Substitutions in a minibinder against a PemK/MazF family toxin

The target was a type II toxin-antitoxin system PemK/MazF family toxin from Nonomuraea.

Target sequence: MRVIQGEIWLADLGDPTGREQGFRRPVLVVSNDGFNTATPVKIVVPLTTTNRGWDNHISVSCDGTGLEKPSWAMVEHVRSVSAQRFTRRIGIAPDEVVREIIDWLTDAL

Starting binder sequence: DEIIEELKEIKEEMKKAKDPEEVKKVMEELLEFVENHKLSREAMRIAQKIVLLARLKLAKFRDGDGDLSYFFEEIKELR

The predicted pose of the binder on its target:
Amino acid sequence: MRVIQGEIWLADLGDPTGREQGFRRPVLVVSNDGFNTATPVKIVVPLTTTNRGWDNHISVSCDGTGLEKPSWAMVEHVRSVSAQRFTRRIGIAPDEVVREIIDWLTDAL
Amino acid sequence: DEIIEELKEIKEEMKKAKDPEEVKKVMEELLEFVENHKLSREAMRIAQKIVLLARLKLAKFRDGDGDLSYFFEEIKELR
Repeated sequence: MRVIQGEIWLADLGDPTGREQGFRRPVLVVSNDGFNTATPVKIVVPLTTTNRGWDNHISVSCDGTGLEKPSWAMVEHVRSVSAQRFTRRIGIAPDEVVREIIDWLTDAL
Repeated sequence: DEIIEELKEIKEEMKKAKDPEEVKKVMEELLEFVENHKLSREAMRIAQKIVLLARLKLAKFRDGDGDLSYFFEEIKELR
């Protein structure tokens, strides 16, 4: 299974304890293609349809991305996720969105 | 700006944190600072970056997420 930087996947982020069963959320893949090929995990940022107006929530348009609603990438929730948790490919985000997210991550470091 | 300089110092403390207990202590310091001051947009962005750094470090300590270095290596390649 091939996962490419900028892709949006529906991922099962549920807690193994079962309390969050069916907790599926779109995630945006920010790890680059070399990393994605070399490891079973991907670095992702979850999306929300709630606009909180925070600068670290990056707008992801539903136009051309495969998303049903305007969404926001919550950079502070960045995490690694096994590709086995990916259930369905939704689409791909513009390079500009991916770049802005990565800028936030690099500025934090 | 005194607020901005203090936030930069807290960020440096977070960079030095080497385990979850140290991350939590710095995070408590940040939250207390934010509660006691009015933050400009620039100051809030710095605070948000400190929170992001804390989350990255805690992800390193959580099962299987391991080493922040592979995440940093990917970021370097994007330059």

All structures and binding changes here were computed, and none was measured.

The first variant carried Gln48→Arg and Phe72→Trp, and its predicted binding was weaker than that of the starting design, the initial reference. Binder Gln48, in helix 3, had rested against target Asn56 and Trp104, and binder Phe72, in helix 4, against target Leu109. Both replacements were larger and may have been hard to accommodate, but the variant had no reliable pose in which to check.

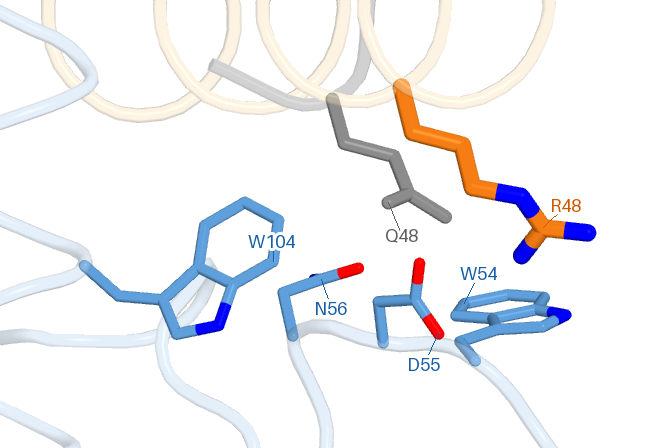
Gln48→Arg near target Trp54, Asp55, Asn56 and Trp104, with the old side chain gray, the new one orange and target residues blue. Dashes in these pictures mark polar contacts in a single prediction; the text goes by what most predictions agree on, which may be fewer bonds.

With Phe71→Ala and Glu74→Asp, the binder was expected to bind less tightly. In helix 4, Phe71 had lain against target Ile43 and Val78, and Glu74 had hydrogen-bonded to the backbone of target Asn32. Shortening them could have cost hydrophobic cover and reach, although the variant could not be placed with confidence.

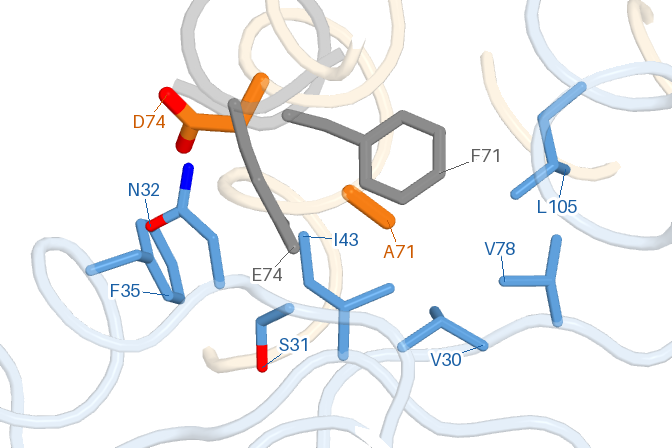
Glu74→Asp and Phe71→Ala laid onto the earlier pose, near target Asn32, Phe35, Ile43 and Val78.

The Arg41→Gln, Lys49→Arg and Phe71→His variant was predicted to bind far worse. The binder's Arg41 had formed a salt bridge with target Asp55, and its Lys49 one with target Asp107. Glutamine removed a charge, arginine kept one in a bulkier form, and histidine made a hydrophobic position polar. No dependable pose emerged to distinguish these effects.

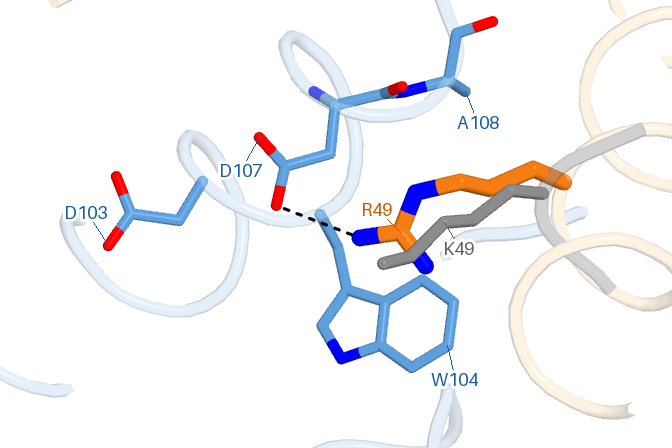
Lys49→Arg near target Asp103, Trp104, Asp107 and Ala108.

With Leu52→Ile, Asp65→Ser and Lys76→Ala, predicted binding improved, and this variant became the reference. In helix 3, Ile52 kept leucine's contacts with target Val75, Leu105 and Ala108 and added Glu76 and Trp104. Ser65, in a loop, and Ala76, in helix 4, only grazed the target. The binder shifted, bringing its Leu53 and Leu56 onto target Leu109 and its Arg55 onto target Val78, while its Lys11 lost its hold. A better hydrophobic fit was a plausible cause, though no one substitution could be credited.

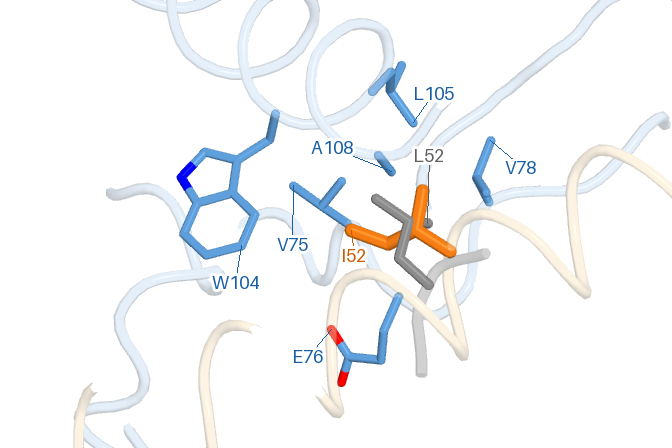
Leu52→Ile among target Val75, Glu76, Val78, Trp104, Leu105 and Ala108.

For Phe72→His, Glu73→Thr and Ala76→Tyr, computed binding was much weaker than that of the reference. In the shifted pose, binder Phe72 had sat among target Val30, Ile43, Ile102 and Leu105, while binder Glu73 and Ala76 had made little contact. A polar histidine seemed ill suited to those hydrophobic neighbors, but the variant's placement was too uncertain to confirm this.

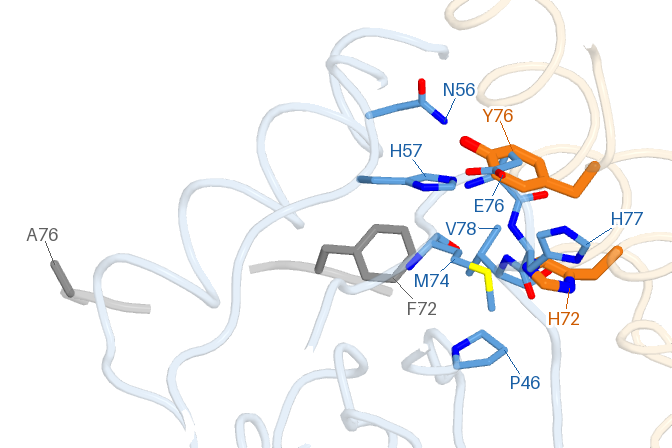
Phe72→His and Ala76→Tyr laid onto the earlier pose, near target Pro46, Asn56, His57, Met74, Glu76, His77 and Val78.

With Ala59→Ile alone, the binder was expected to bind much more tightly. Alanine in helix 3 had scarcely reached target Ile43 and Ser80, whereas isoleucine packed against target Ile43, Val78 and Arg79, apparently filling a gap over these strand and loop residues. Binder Arg62 also ceased to sit near the like-charged target Arg79, although binder Asp63 lost its contacts with target Val41 and Ser80. The substitution was carried forward.

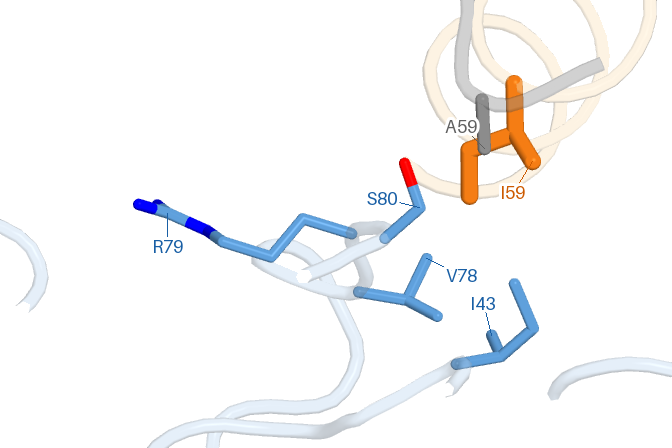
Ala59→Ile beside target Ile43, Val78, Arg79 and Ser80.

The Ser69→Asp, Glu77→Gly and Arg79→Gln variant was predicted to bind better, and it became the reference. In the binder's terminal loop, Gln79 gave up arginine's salt bridge to target Asp95 for a hydrogen bond to target Asn32. The backbones of binder Gly77 and Ile75 also bonded to Asn32, and binder Asp63 regained target Ser80. Position 69 stayed marginal. Glycine's flexibility may have helped the tail settle around Asn32, but it was not tested alone.

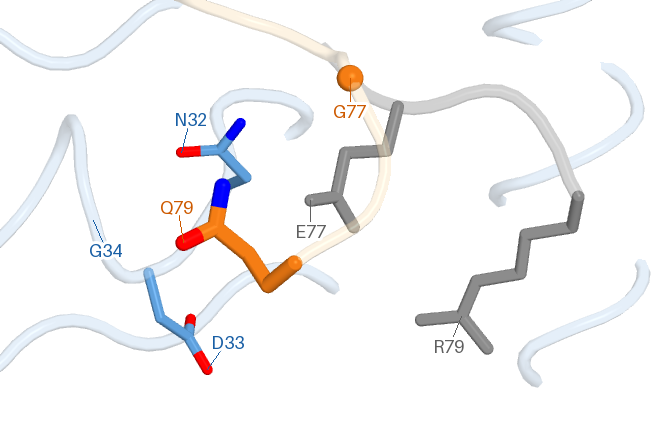
Arg79→Gln and Glu77→Gly near target Asn32, Asp33 and Gly34, with the old binder laid onto the new pose.

With Arg55→Ile and Phe72→Trp, predicted binding suffered badly. Binder Arg55 had hydrogen-bonded to target His77 and the backbone of target Glu76, which an isoleucine side chain could not do. Binder Phe72 had by then settled against target Leu105, Thr106 and Leu109, where tryptophan may have been too large. The variant lacked a trustworthy pose, so both explanations remained tentative.

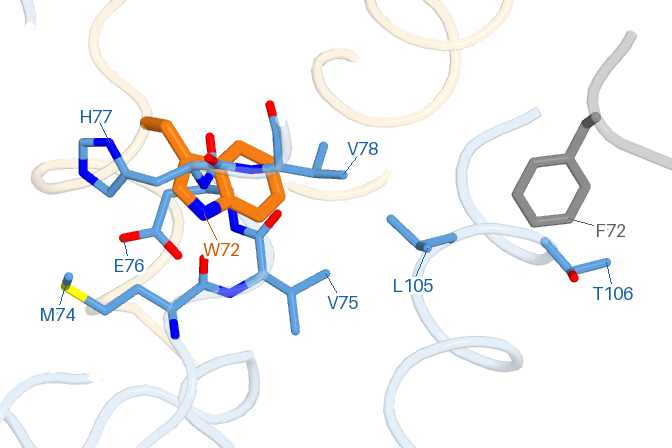
Phe72→Trp laid onto the earlier pose, near target Met74, Val75, Glu76, His77, Val78, Leu105 and Thr106.

The next variant combined Leu53→Ile, Asp69→Asn and Phe72→Tyr, and its modelled binding was far weaker than the reference's. Binder residue 53 moved from target Leu109 to Ala108, and residue 69 lost its slight contact. Tyr72 kept target Leu109 but not Leu105 or Thr106, perhaps because its hydroxyl fitted poorly there. Binder Lys15 gained a bond to the backbone of target Leu109, but binder Ile75 came away from target Asn32 and Phe35.

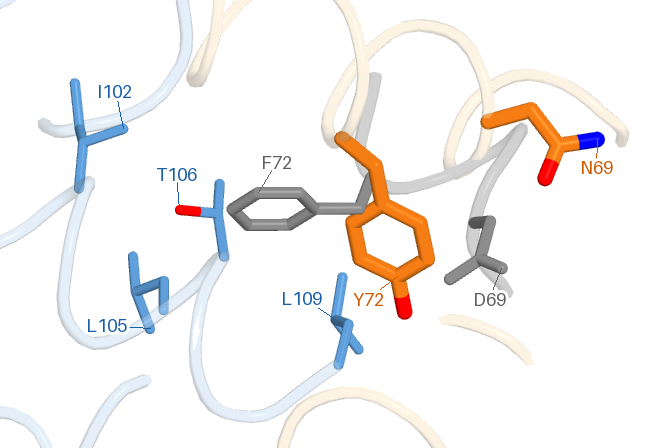
Phe72→Tyr and Asp69→Asn near target Ile102, Leu105, Thr106 and Leu109.

With Phe71→Ala alone, the binder was expected to bind less tightly. The ring had only brushed target Phe35, and alanine made no lasting contact, so the direct change explained little. Elsewhere in helix 4, Leu68 left target Leu109, Phe72 left target Leu105, and Ile75 lost a backbone bond to target Asn32. Despite some new packing by helix 3, this suggested that Phe71 helped position its own helix.

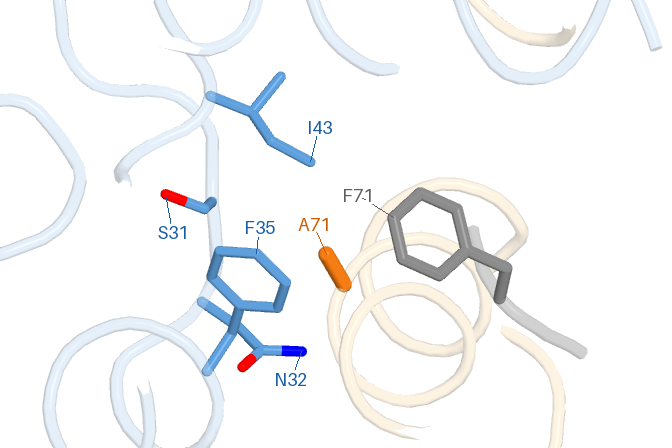
Phe71→Ala near target Ser31, Asn32, Phe35 and Ile43, with the old binder laid onto the new pose.

The Lys11→Met, Arg41→Lys and Glu74→Ser variant bound far worse in the prediction. Binder position 11, in helix 1, was peripheral before and after. Lys41 kept the positive charge but not the salt bridge to target Asp55, possibly for lack of arginine's reach. Ser74 still bonded to target Asn32 through its backbone and added packing on target Phe35. Other contacts were reshuffled, with binder Phe72 leaving target Leu105, and the loss could not be assigned to one substitution.

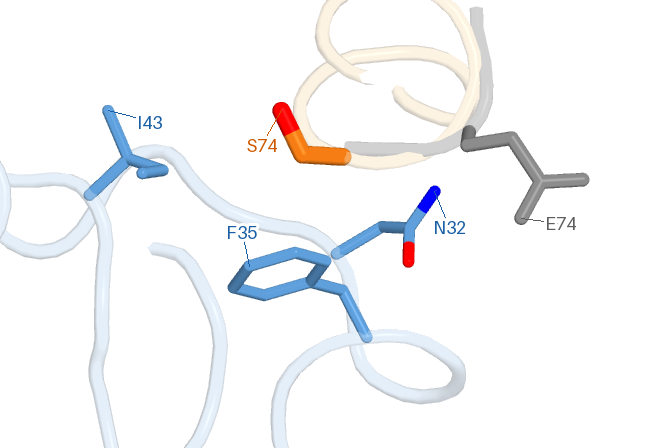
Glu74→Ser near target Asn32, Phe35 and Ile43.

With Lys15→Arg and Arg55→Asn, computed binding improved, and both were carried forward. In helix 1, Arg15 hydrogen-bonded to the backbone of target Leu109, which lysine had hardly touched, and binder Lys11 engaged target Ala108. Asn55 retained the bond to the backbone of target Glu76 while giving up target His77 and Val78. Those contacts thus appeared dispensable in this pairing, and the gain may have come from anchoring helix 1 at the target's C-terminal end.

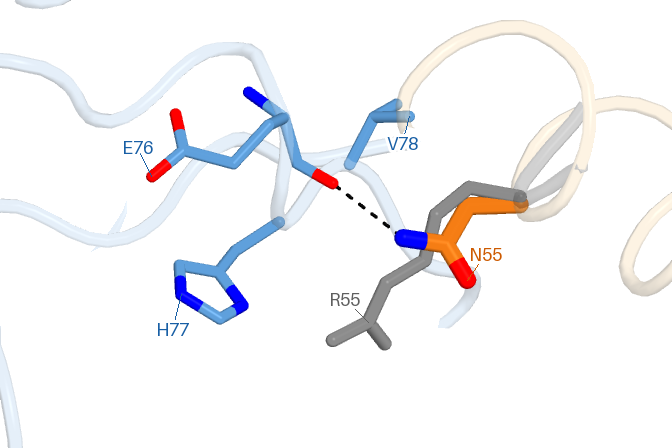
Arg55→Asn beside target Glu76, His77 and Val78.

For Arg45→Phe, Ile59→Phe and Glu74→Arg, predicted binding was much weaker than that of the reference. Binder Arg45 had paired with target Asp55 and lain against target Trp104, and phenylalanine could not replace that salt bridge. A ring at binder position 59 may have overfilled the space by target Ile43 and Val78, while position 74 reversed its charge near target Asn32. No credible pose was available to test these ideas.

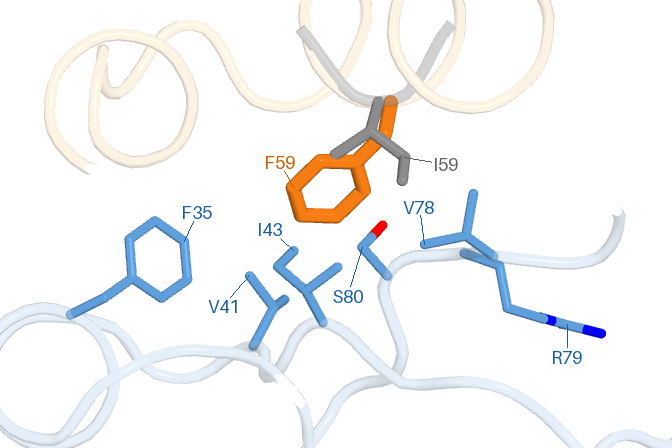
Ile59→Phe laid onto the earlier pose, near target Phe35, Val41, Ile43, Val78, Arg79 and Ser80.

With Gln48→Ile and Glu74→Lys, the binder was expected to bind far less tightly. Binder Gln48 had spanned target Trp54 and Asn56, but the shorter, branched isoleucine reached only Asn56. Lys74 kept the backbone bond to target Asn32. Binder Lys11, Val51 and Ala76 lost packing, while Phe71 gained some. These modest changes did not fully explain so large a drop.

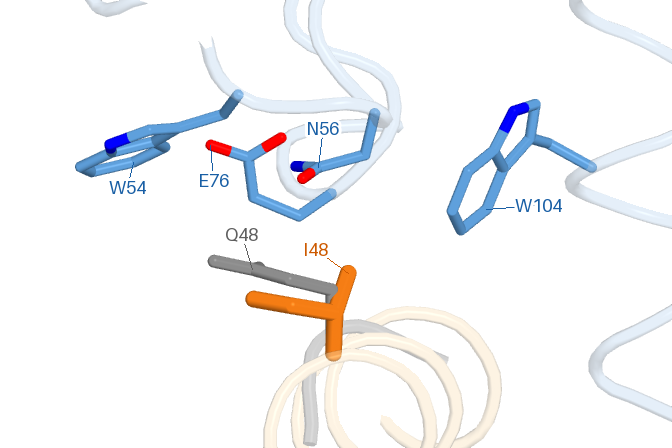
Gln48→Ile near target Trp54, Asn56, Glu76 and Trp104.

The Phe72→Ala variant was predicted to bind worse. The binder's ring had covered target Leu105, Thr106 and Leu109, whereas alanine only skimmed Leu109. Binder Leu56 moved onto that residue, but binder Asp63 and Gly77 lost their hydrogen bonds to target Ser80 and Asn32. This single substitution supported a role for Phe72 as a hydrophobic anchor.

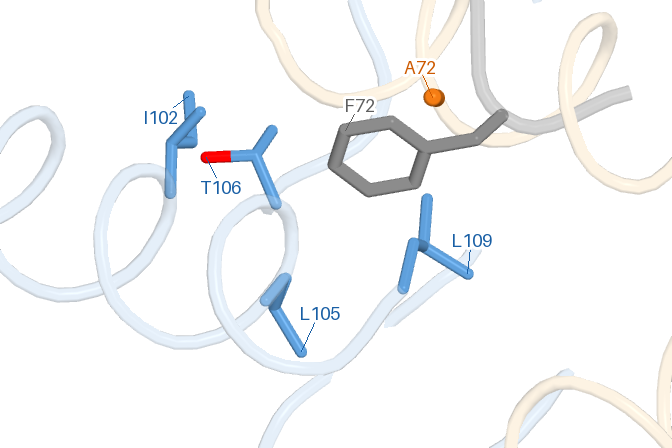
Phe72→Ala near target Ile102, Leu105, Thr106 and Leu109.

With Gln48→Ile, Asn55→Arg and Glu74→Arg, modelled binding suffered greatly. Binder Ile48 again missed target Trp54, and Arg74 had no stable contact, losing the bond to target Asn32. Binder Arg55 kept the bond to target Glu76 and recovered packing on target His77 and Val78, but the pose shifted and binder Arg45, Val51 and Asp63 lost contacts. Since arginine at 55 had served in earlier references, the other substitutions seemed likelier causes.

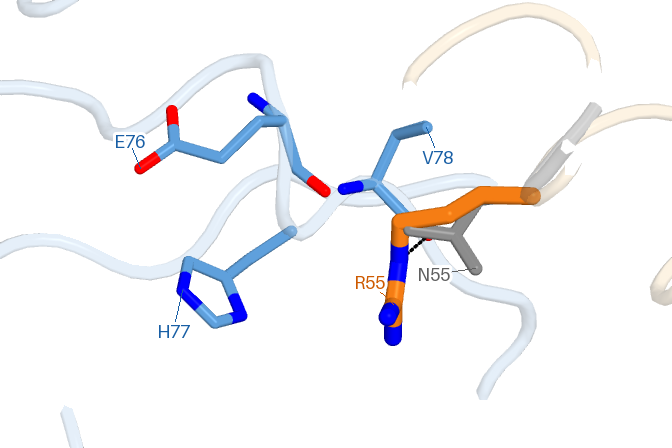
Asn55→Arg beside target Glu76, His77 and Val78.

The variant carrying Lys11→Tyr, Lys49→Met and Ile59→Tyr had far weaker predicted binding than the reference. Binder Lys11 had bonded to the backbone of target Ala108, and binder Lys49 had lain along target Trp104, Asp107 and Ala108. The variant removed both positive charges near the target's acidic end and again put a bulky ring at position 59. Any of these might have mattered, and its pose remained unresolved.

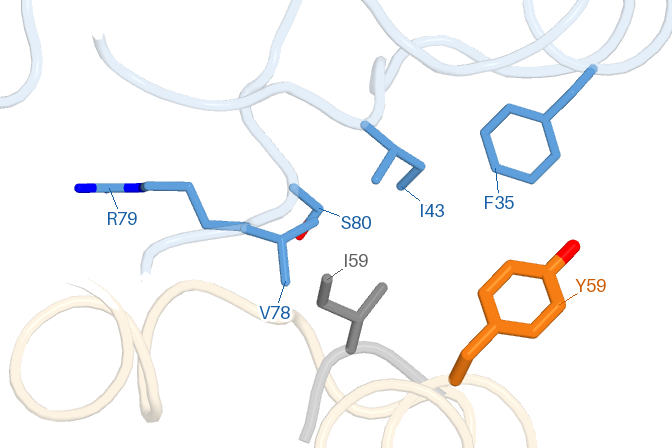
Ile59→Tyr laid onto the earlier pose, near target Phe35, Ile43, Val78, Arg79 and Ser80.

With Ile59→Glu and Phe72→Tyr, the binder was expected to bind much less tightly. Glu59 still touched target Arg79 and hydrogen-bonded to target Ser80, but abandoned target Ile43 and Val78. Tyr72 made only glancing contact with target Leu109. The binder shifted, its Ile52 leaving target Leu105 while its Tyr70 and Phe71 found target Phe35 and Val30. The new contacts apparently could not make up for the hydrophobic packing lost.

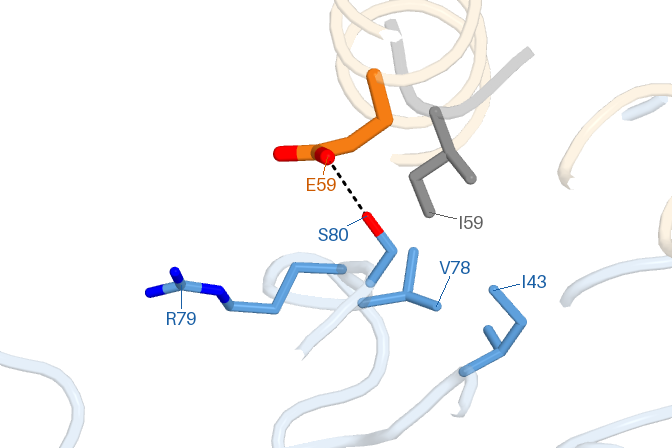
Ile59→Glu beside target Ile43, Val78, Arg79 and Ser80.

The best design overall was the last reference, carrying Lys15→Arg, Leu52→Ile, Arg55→Asn, Ala59→Ile, Asp65→Ser, Ser69→Asp, Lys76→Ala, Glu77→Gly and Arg79→Gln. It was predicted to bind far better than the starting design, with a confidently modelled interface.

Final binder sequence: DEIIEELKEIKEEMRKAKDPEEVKKVMEELLEFVENHKLSREAMRIAQKIVILANLKLIKFRDGSGDLDYFFEEIAGLQ

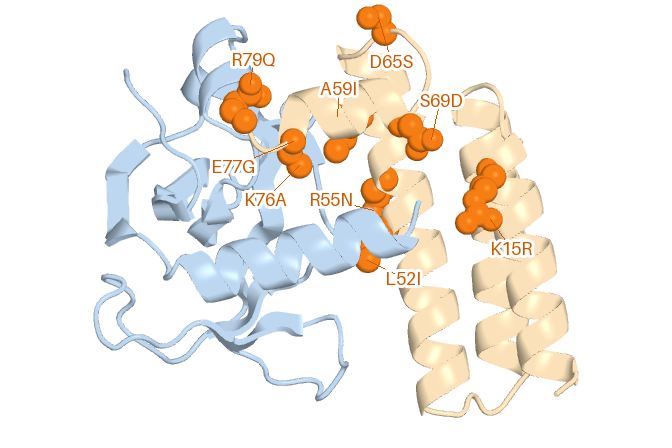
The final complex, with the target pale blue, the binder pale orange and side chains that differ from the start as orange spheres.

The predictions favored a hydrophobic center built from helices 3 and 4. The clearest preferences were isoleucine at binder position 59, against target Ile43, Val78 and Arg79, and phenylalanine at 72, against target Leu105, Thr106 and Leu109. Aliphatic side chains at binder positions 52, 53, 56, 68 and 75 completed this surface, and Phe71 was worth keeping despite little direct contact.

Around that center, the predictions favored polar partners: binder Arg41 and Arg45 for target Asp55, Lys11, Arg15 and Lys49 along the target's C-terminal end, and Gln48 beside target Trp54 and Asn56. The best design also had a hydrogen-bond donor at 55 for the backbone of target Glu76, Asp63 for target Ser80, and backbone bonds from residues 74, 75 and 77 to target Asn32.

Alanine at 59, 71 or 72 was disfavored in single comparisons. On the weaker evidence of combined substitutions, the predictions also argued against aromatic or acidic residues at 59, larger or more polar rings at 72, and replacing Arg41, Arg45, Gln48, Lys49 or Glu74.